# Nanobody mutations against a bacterial mRNA interferase

The target is a bacterial mRNA interferase.

Target sequence: MHRGEIYLVDLRNPVGSEQSGVRPAVIVQNEVGNAHSPTTIICPLTSQVKNMGATHVTLSPDDCGILKESTVLCEQVRVIDKSRIRNKVGEIRNKEKIEAINQKLLISIGII

Starting nanobody, numbered sequentially along the chain: QVQLVESGGGLVQAGGSLRLSCAASGSISSIYSMGWYRQAPGKERELVAAIRIATGITYYADSVKGRFTISRDNAKNTVYLQMNSLKPEDTAVYYCAAISRTGLTYYWGQGTQVTVSS

Here is the predicted structure of the unmutated complex.
């Protein structure tokens, strides 16, 4: 798995307002961690956002080969065990969208 | 609940054509888009083509543009993948997939083998 790839991820047993269920998520962990760690870092996707938040990035099928336009929730970045990962469903090909995700992650953790 | 059943796979020589079919049944009104993924041995699954059910807007992976065509027959709730000018690199298991209108549920077929011999 590599940064920018989109997998179905099993996020069952959420708490509160966490994104839950089996849903698409983008890999945002560095490549050394992706190769060697039992865990990775993801941002979940949703298609149910009515208003664009400051830490959201939209992805179209043209951006990443997914079946429905979706929003990356960078504020919900989290670690997962790789055992939660299911099928690959896409990969972000649009470099501007990757950079947008990078910026939204920095915003999400208070750097900018 | 949606069930997807693929058909039309097989063995074909390079340069040939195949047409895959995917019939949907069950809660079909809940489907937003349908498409075809493929997975070659030792590789990860990739989206090949997709069609938005309500609008007919299509997507194609770069590796298949100009050779593959996705279409839908709304009366039969069936999606087709017409594959022309097939190459050995197109050899894979082809999976029909659908996503619900909420974007939360993916449905998958069992897959159909496509083998392109040189």
């Amino acid at each position: 798995m590599h940064r920018g790839e989109i997998y179905l991820v099993d996020l069952r047993n959420p708490v509160g307002s966490e994104q839950s269920g089996v849903r698409p998520a983008v890999i945002v962990q560095n490549e050394v961690g992706n190769a060697h760690s039992p865990t990775t870092i993801i941002c979940p996707l949703t298609s149910q956002v009515k208003n664009m938040g400051a830490t959201h990035v939209t992805l179209s099928p043209d951006d990443c080969g997914i079946l429905k336009e979706s929003t990356v929730l960078c504020e919900q970045v989290r670690v997962i065990d790789k055992s939660r990962i299911r099928n690959k469903v896409g990969e972000i090909r649009n470099k501007e969208k990757i950079e947008a995700i990078n910026q939204k992650l920095l915003i999400s953790i208070g750097i900018i | 609940q949606v069930q997807l059943v693929e058909s039309g796979g097989g063995l074909v020589q390079a340069g040939g054509s195949l047409r895959l079919s995917c019939a949907a049944s069950g809660s079909i009104s809940s489907i937003y888009s349908m498409g075809w993924y493929r997975q070659a041995p030792g590789k990860e699954r990739e989206l090949v083509a997709a069609i938005r059910i309500a609008t007919g807007i299509t997507y194609y992976a770069d590796s298949v543009k100009g050779r593959f065509t996705i279409s839908r027959d709304n009366a039969k709730n069936t999606v087709y993948l017409q594959m022309n000018s097939l190459k050995p690199e197109d050899t894979a298991v082809y999976y029909c997939a659908a996503i619900s209108r909420t974007g939360l549920t993916y449905y998958w077929g069992q897959g159909t083998q496509v083998t392109v011999s040189s």

All structures and effects described here come from a predictive model, and none has been measured in a binding experiment.

## 1. Ser29Phe

Ser29Phe, in the binder's CDR1, leaves predicted binding about where it was. The serine has no lasting contact with the target, and the much larger phenylalanine finds none either. Added hydrophobic surface is unlikely to help when it has nothing to lie against. The starting design remains the running best.

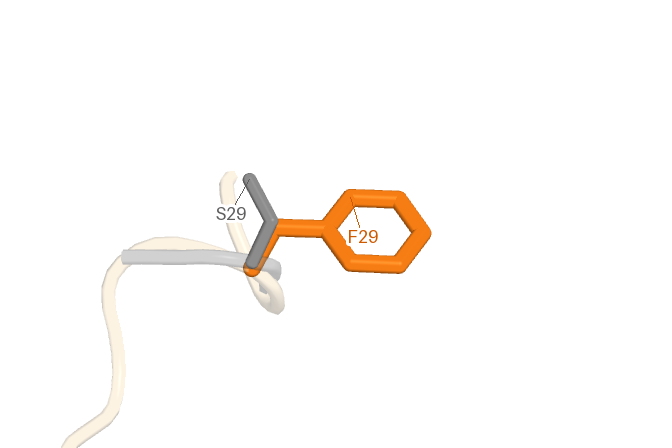
Ser29Phe, with no target residue near enough to draw; close-ups show the old side chain in gray, the new one in orange and target residues in blue. Here and below, any dashes link polar atoms that lie close in one sampled model; only those that persist from model to model count as bonds in the text.

## 2. Ile99Leu

Ile99Leu, in CDR3, is predicted to weaken binding. The binder's Ile99 rests against target Leu67 and Lys68, and with leucine there the model cannot place the nanobody with confidence. The two residues are alike in size and hydrophobicity, but isoleucine branches at the beta carbon, next to the backbone, while leucine branches one carbon further out. Shape therefore seems to matter here. The running best keeps Ile99.

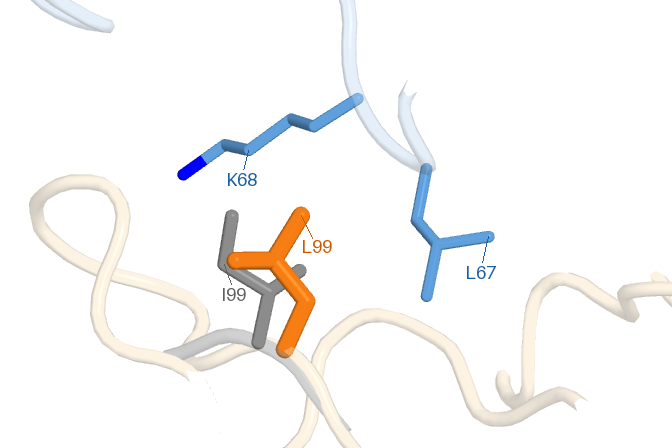
Ile99Leu beside target Leu67 and Lys68.

## 3. Ser33Phe

With Ser33Phe in CDR1, the nanobody is less likely to bind, by the model. The binder's Ser33 makes a hydrogen bond to the backbone of target Leu67, whereas the mutant has no reliable bound arrangement. Phenylalanine has no hydroxyl to offer, and its ring probably needs more room than there is so close to the target's main chain. The mutation is dropped.

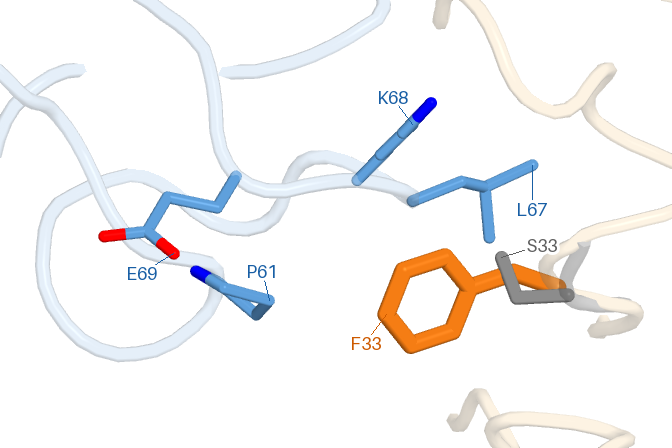
Ser33Phe, with the mutant laid onto the earlier design's pose, near target Pro61, Leu67, Lys68 and Glu69.

## 4. Gly35Ser

Predicted binding weakens with Gly35Ser, at the end of CDR1. The binder's Gly35 only grazes target Leu67, yet serine leaves the model unsure how the proteins meet. A residue with little contact can still matter for the space it leaves. The absence of a side chain may make room for the target's leucine, where even a small polar group would intrude. Glycine stays.

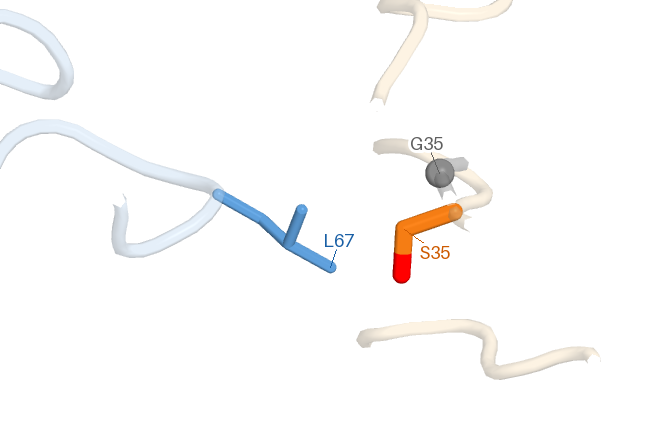
Gly35Ser next to target Leu67.

## 5. Tyr32Leu

The CDR1 mutant Tyr32Leu is less likely to bind than the running best, by the model. The binder's Tyr32 lies against target Lys68, and the leucine mutant yields no dependable complex. Tyrosine has an electron-rich ring and a hydroxyl, both compatible with a lysine's positive charge. Leucine offers only hydrocarbon, which may make it a poorer neighbor for that residue. It is not adopted.

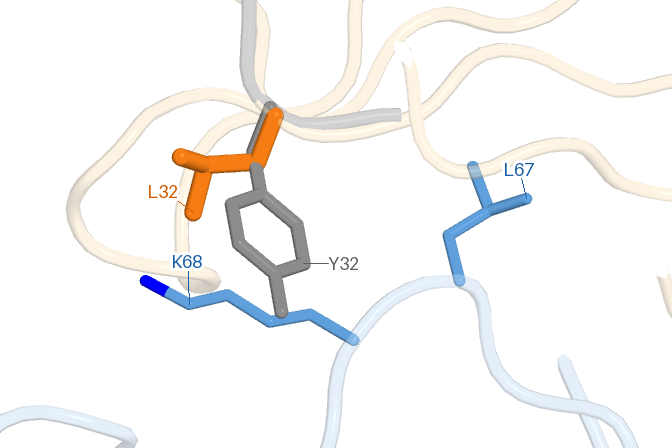
Tyr32Leu, with the mutant laid onto the earlier design's pose, beside target Leu67 and Lys68.

## 6. Ile99Asp

Ile99Asp is predicted to weaken binding. In place of the isoleucine's packing against target Leu67 and Lys68, the model finds no trustworthy placement for the binder. An acid might seem a natural partner for Lys68, but this CDR3 position also covers Leu67. Removing water from a carboxylate to set it against a leucine is costly, and that probably outweighs any attraction to the lysine. The starting design is still the running best.

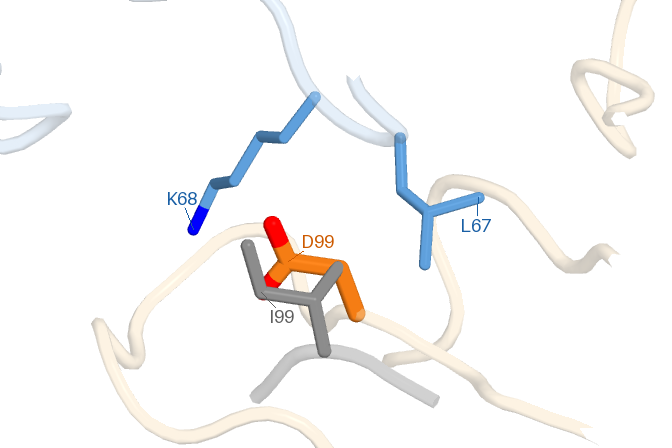
Ile99Asp beside target Leu67 and Lys68.

## 7. Tyr106Arg

The model rates Tyr106Arg, in CDR3, as less likely to bind. The binder's Tyr106 covers a hydrophobic patch formed by target Leu8, Leu67 and Val89, and with arginine the bound position becomes uncertain. A broad, rigid ring suits these aliphatic side chains. Arginine is flexible and ends in a charge that none of them can satisfy, a likely reason for the loss. Tyrosine is retained.

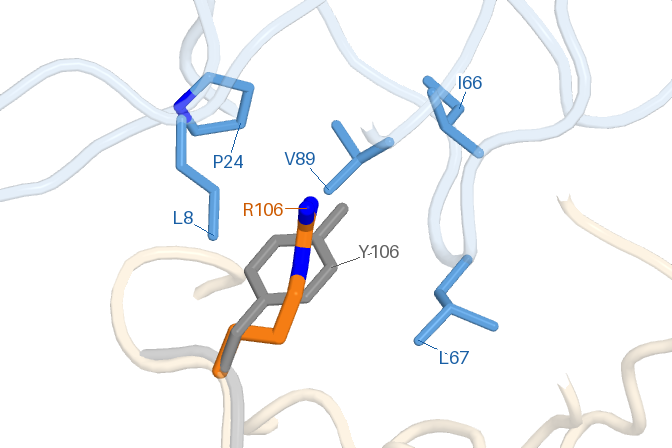
Tyr106Arg, with the mutant laid onto the earlier design's pose, among target Leu8, Pro24, Ile66, Leu67 and Val89.

## 8. Thr102Asp

Thr102Asp, in CDR3, is predicted to strengthen binding. The binder's residue 102 makes a backbone hydrogen bond to target Ser47 both before and after the mutation, so the contacts do not explain the gain. Aspartate may favor a useful loop shape, or its negative charge may suit the neighborhood of target Lys68, although no salt bridge appears. This mutant becomes the running best.

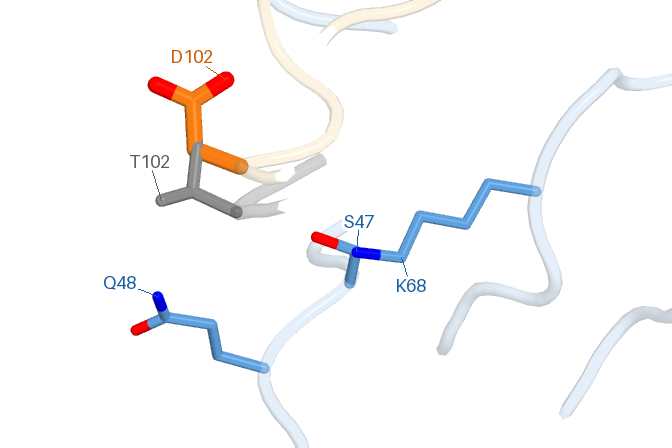
Thr102Asp near target Ser47, Gln48 and Lys68.

## 9. Ile99Val

Ile99Val is about as likely to bind as the running best, by the model. The shorter valine still lies against target Leu67 but no longer against Lys68, while the binder's Tyr106 gains a hydrogen bond to the Leu67 backbone. Valine shares isoleucine's beta branch, which leucine and aspartate both lack. Together these mutants suggest that position 99 needs a hydrophobic side chain branched close to the backbone, with length mattering less. The running best keeps isoleucine.

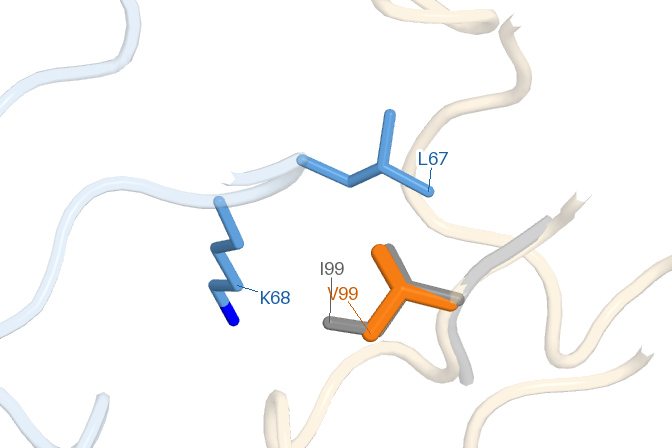
Ile99Val beside target Leu67 and Lys68.

## 10. Ser30Ile

Predicted binding is essentially unchanged by Ser30Ile in CDR1. Neither serine nor isoleucine makes a persistent contact with the target. As at the binder's neighboring position 29, a larger hydrophobic residue apparently brings nothing to a part of the loop that lies outside the interface. The mutation is not carried forward.

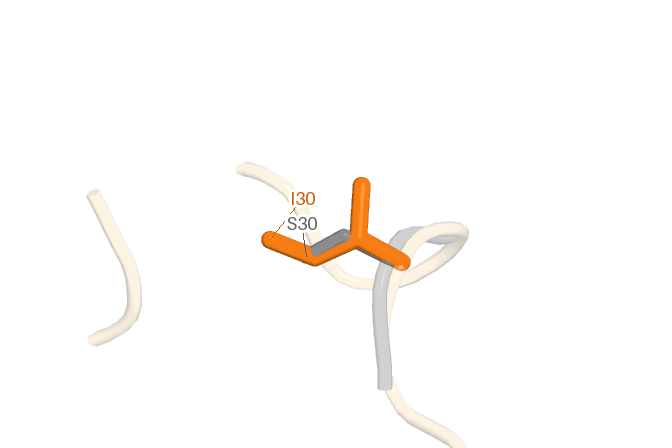
Ser30Ile, with no target residue close enough to be drawn.

## 11. Arg101Lys

Arg101Lys, in CDR3, neither strengthens nor weakens predicted binding to any clear degree. The binder's Arg101 reaches target Lys68 through a backbone hydrogen bond, and lysine preserves it. The exchange keeps both the positive charge and the main-chain atoms that make the contact, which probably explains the tolerance. Arginine stays in the running best.

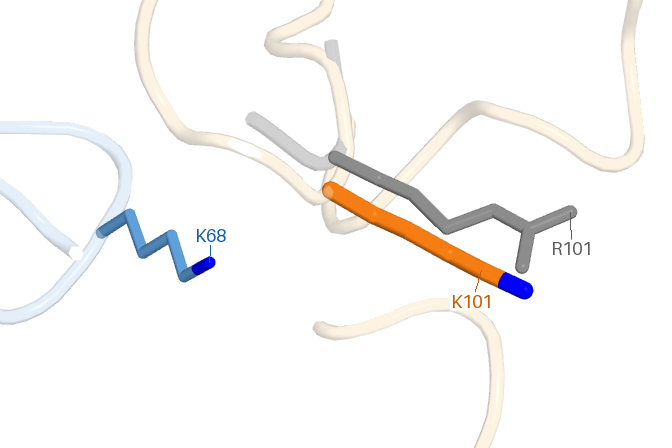
Arg101Lys next to target Lys68.

## 12. Tyr32Gly

Tyr32Gly makes the nanobody far less likely to bind, by the model. The tyrosine's contact with target Lys68 gives way to a complex that cannot be modelled with confidence. Glycine leaves no side chain to meet the lysine and may also loosen CDR1 right beside the binder's Ser33, which bonds to the target backbone. Taken with the leucine mutant, this suggests that position 32 needs a side chain suited to its charged neighbor. The running best is unchanged.

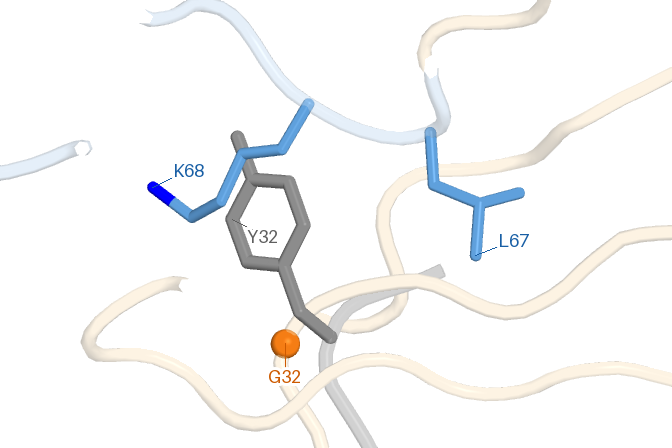
Tyr32Gly beside target Leu67 and Lys68.

## 13. Tyr59Ser

The CDR2 mutation Tyr59Ser has little effect on predicted binding. In the running best, the binder's Tyr59 rests on target Pro61 and Asp62 and makes a hydrogen bond to Arg93. Serine only brushes the first two and loses that bond. Elsewhere, the binder's framework residue Glu44 loses its salt bridge to target Lys88, along with an unfavorable approach to target Glu5, which carries the same charge.

These contacts may contribute little, or the relief of repulsion may offset some of the losses. Either way, the ring at position 59 appears dispensable. With no gain from serine, the running best keeps tyrosine.

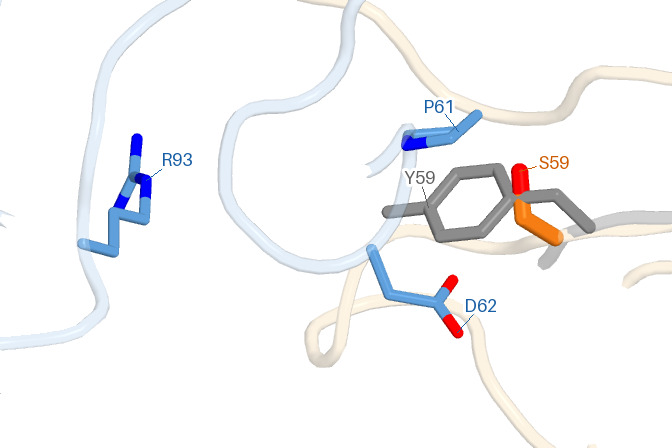
Tyr59Ser near target Pro61, Asp62 and Arg93.

## 14. Ser33Phe

Ser33Phe, now made on the running best that carries Asp102, is predicted to weaken binding greatly. The binder's serine again has a hydrogen bond to the backbone of target Leu67, and the phenylalanine mutant again lacks a convincing bound position. The same direction in both backgrounds supports the inference that this site suits a small polar residue and cannot hold a bulky ring. Ser33 stays.

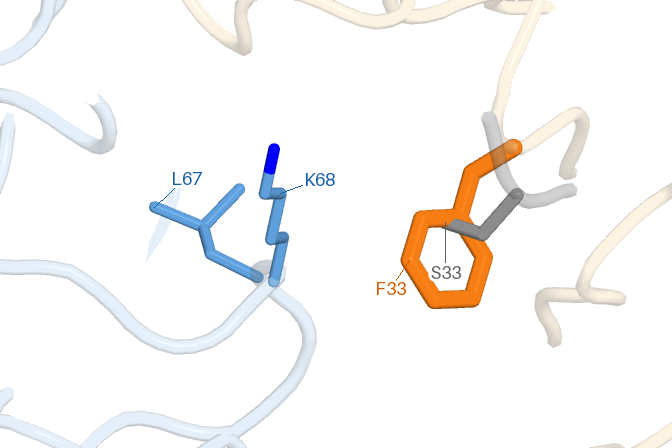
Ser33Phe beside target Leu67 and Lys68.

## 15. Ala97Met

By the model, Ala97Met at the base of CDR3 is much less likely to bind. The binder's Ala97 makes only glancing contact with target Leu67, and with methionine no well-defined complex emerges. A longer hydrophobic side chain might be expected to improve packing against a leucine, but here it probably takes up space that the leucine or the surrounding binder residues need. The result echoes Gly35Ser, and alanine is kept.

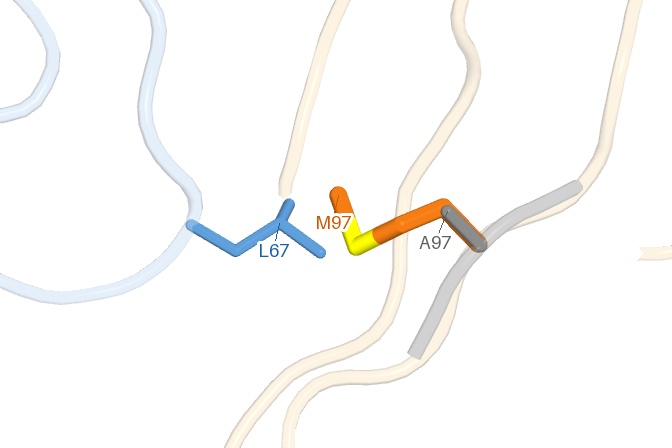
Ala97Met, with the mutant laid onto the earlier design's pose, next to target Leu67.

## 16. Gly103Ser

Binding is predicted to strengthen with Gly103Ser in CDR3. The binder's Gly103 has only faint contact with target Pro24, Ser47 and Lys68, whereas Ser103 makes a backbone hydrogen bond to Lys68. The binder's Ser100 gains one to Lys68 as well, and its Leu104 comes to rest on target Pro24 and Leu45. In exchange, binder Leu47 loses contact with target Ile66, and binder Tyr59 with target Pro61 and Asp62.

The new hydrogen bonds involve the binder's main chain, so the benefit may come from loop shape more than from the added hydroxyl. Serine allows fewer conformations than glycine and could hold CDR3 where Leu104 packs well. The mutant, carrying Asp102 and Ser103, becomes the running best.

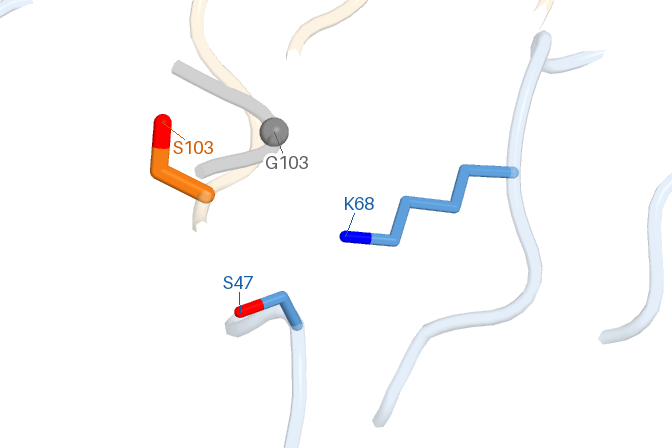
Gly103Ser near target Ser47 and Lys68.

## 17. Tyr32Asp

With Tyr32Asp, the nanobody is more likely to bind, by the model. Aspartate lies against target Lys68, as tyrosine does. Binder Leu47 regains its contact with target Ile66, and binder Tyr59 returns to target Pro61 and Asp62. Meanwhile, the backbone hydrogen bonds from binder Ser100 and Arg101 to Lys68 disappear, as does the contact between binder Leu104 and target Ser70.

A negative charge beside the lysine is a plausible source of the gain, though the model shows packing and no salt bridge. It would fit the earlier mutants, since tyrosine and aspartate can both interact favorably with a cation while leucine and glycine side chains offer nothing comparable. The contacts shift in several places, so the cause remains uncertain. Asp32 joins Asp102 and Ser103 in the running best.

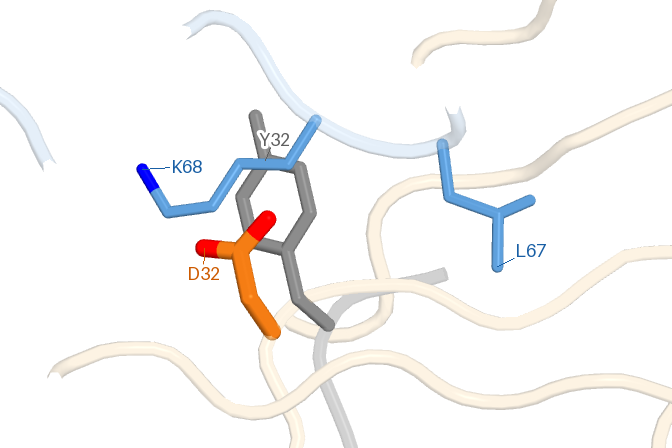
Tyr32Asp beside target Leu67 and Lys68.

## 18. Ile57Thr

Ile57Thr, in CDR2, leaves the modelled likelihood of binding much the same. Neither residue holds a contact with the target. Threonine keeps the beta branch while making the side chain smaller and more polar, a change the interface seems not to register. The running best retains isoleucine.

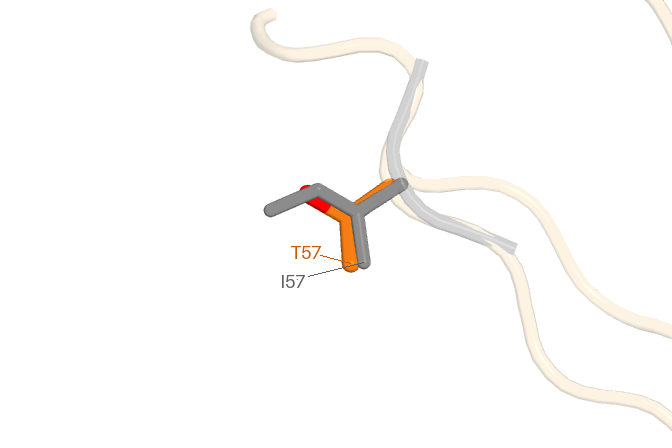
Ile57Thr, with no target residue within drawing range.

## 19. Leu104Asn

A large weakening of binding is predicted for Leu104Asn in CDR3. The binder's Leu104 packs against target Pro24, Leu45, Thr46, Ser47 and Lys68. Asparagine keeps only Thr46 and Ser47 of these, adding a hydrogen bond to the latter. The binder's Ser100 and Arg101 recover their backbone hydrogen bonds to Lys68, but its Asp102 loses the bond to Ser47 and its Tyr106 loses the bond to the Leu67 backbone.

Asparagine is close to leucine in size, but its amide is a poor match for Pro24 and Leu45. The new hydrogen bonds apparently cannot make up for the lost hydrophobic packing and the disturbance along the loop. Leucine stays.

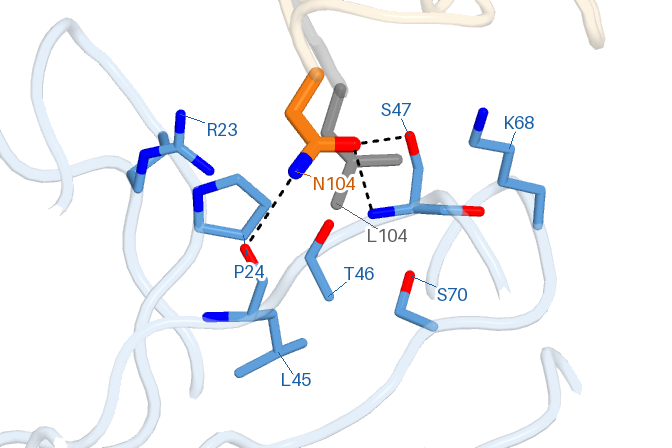
Leu104Asn among target Arg23, Pro24, Leu45, Thr46, Ser47, Lys68 and Ser70.

## The final design

The best design overall carries Tyr32Asp, Thr102Asp and Gly103Ser. By the model, it is far more likely to bind than the starting nanobody, although confidence in its predicted interface is only moderate.

Final sequence: QVQLVESGGGLVQAGGSLRLSCAASGSISSIDSMGWYRQAPGKERELVAAIRIATGITYYADSVKGRFTISRDNAKNTVYLQMNSLKPEDTAVYYCAAISRDSLTYYWGQGTQVTVSS

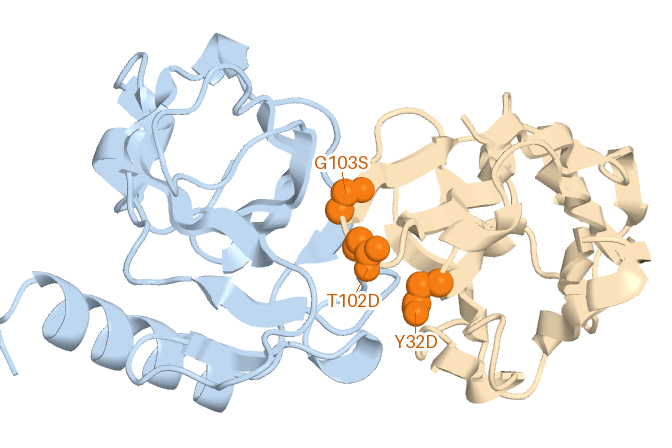
The whole final complex, with the target in pale blue, the binder in pale orange and the side chains that differ from the start as orange spheres.

## What this target wants from a binder

The predictions favor a binder that fits closely around target Leu67. In the final model, the binder's Ser33, Tyr37, Leu47, Ile99 and Tyr106 all lie against it. Position 99 prefers a beta-branched hydrophobic residue, either isoleucine or valine, and position 106 favors tyrosine over arginine where it covers target Leu8, Leu67 and Val89. The binder's framework residues Tyr37, Leu47 and Trp108 extend the packing across target Gly65, Ile66 and Val89, and its Glu44 pairs with target Lys88. None of these framework residues is mutated here, so their importance is untested.

Toward target Lys68 and Ser47, the predictions favor aspartate at binder positions 32 and 102, and serine over glycine at 103, although the reasons are less certain than the preferences. Position 104 does best with its hydrophobic leucine, which reaches target Pro24 and Leu45. Changes at binder positions 29, 30, 57, 59 and 101 make little predicted difference for the substitutions tried.

The predictions argue against enlarging the binder's Ser33, Gly35 or Ala97, all of which sit close to target Leu67. They also disfavor leucine or glycine at 32, leucine or aspartate at 99, a positive charge in place of the ring at 106, and trading the hydrophobic packing at 104 for a hydrogen bond.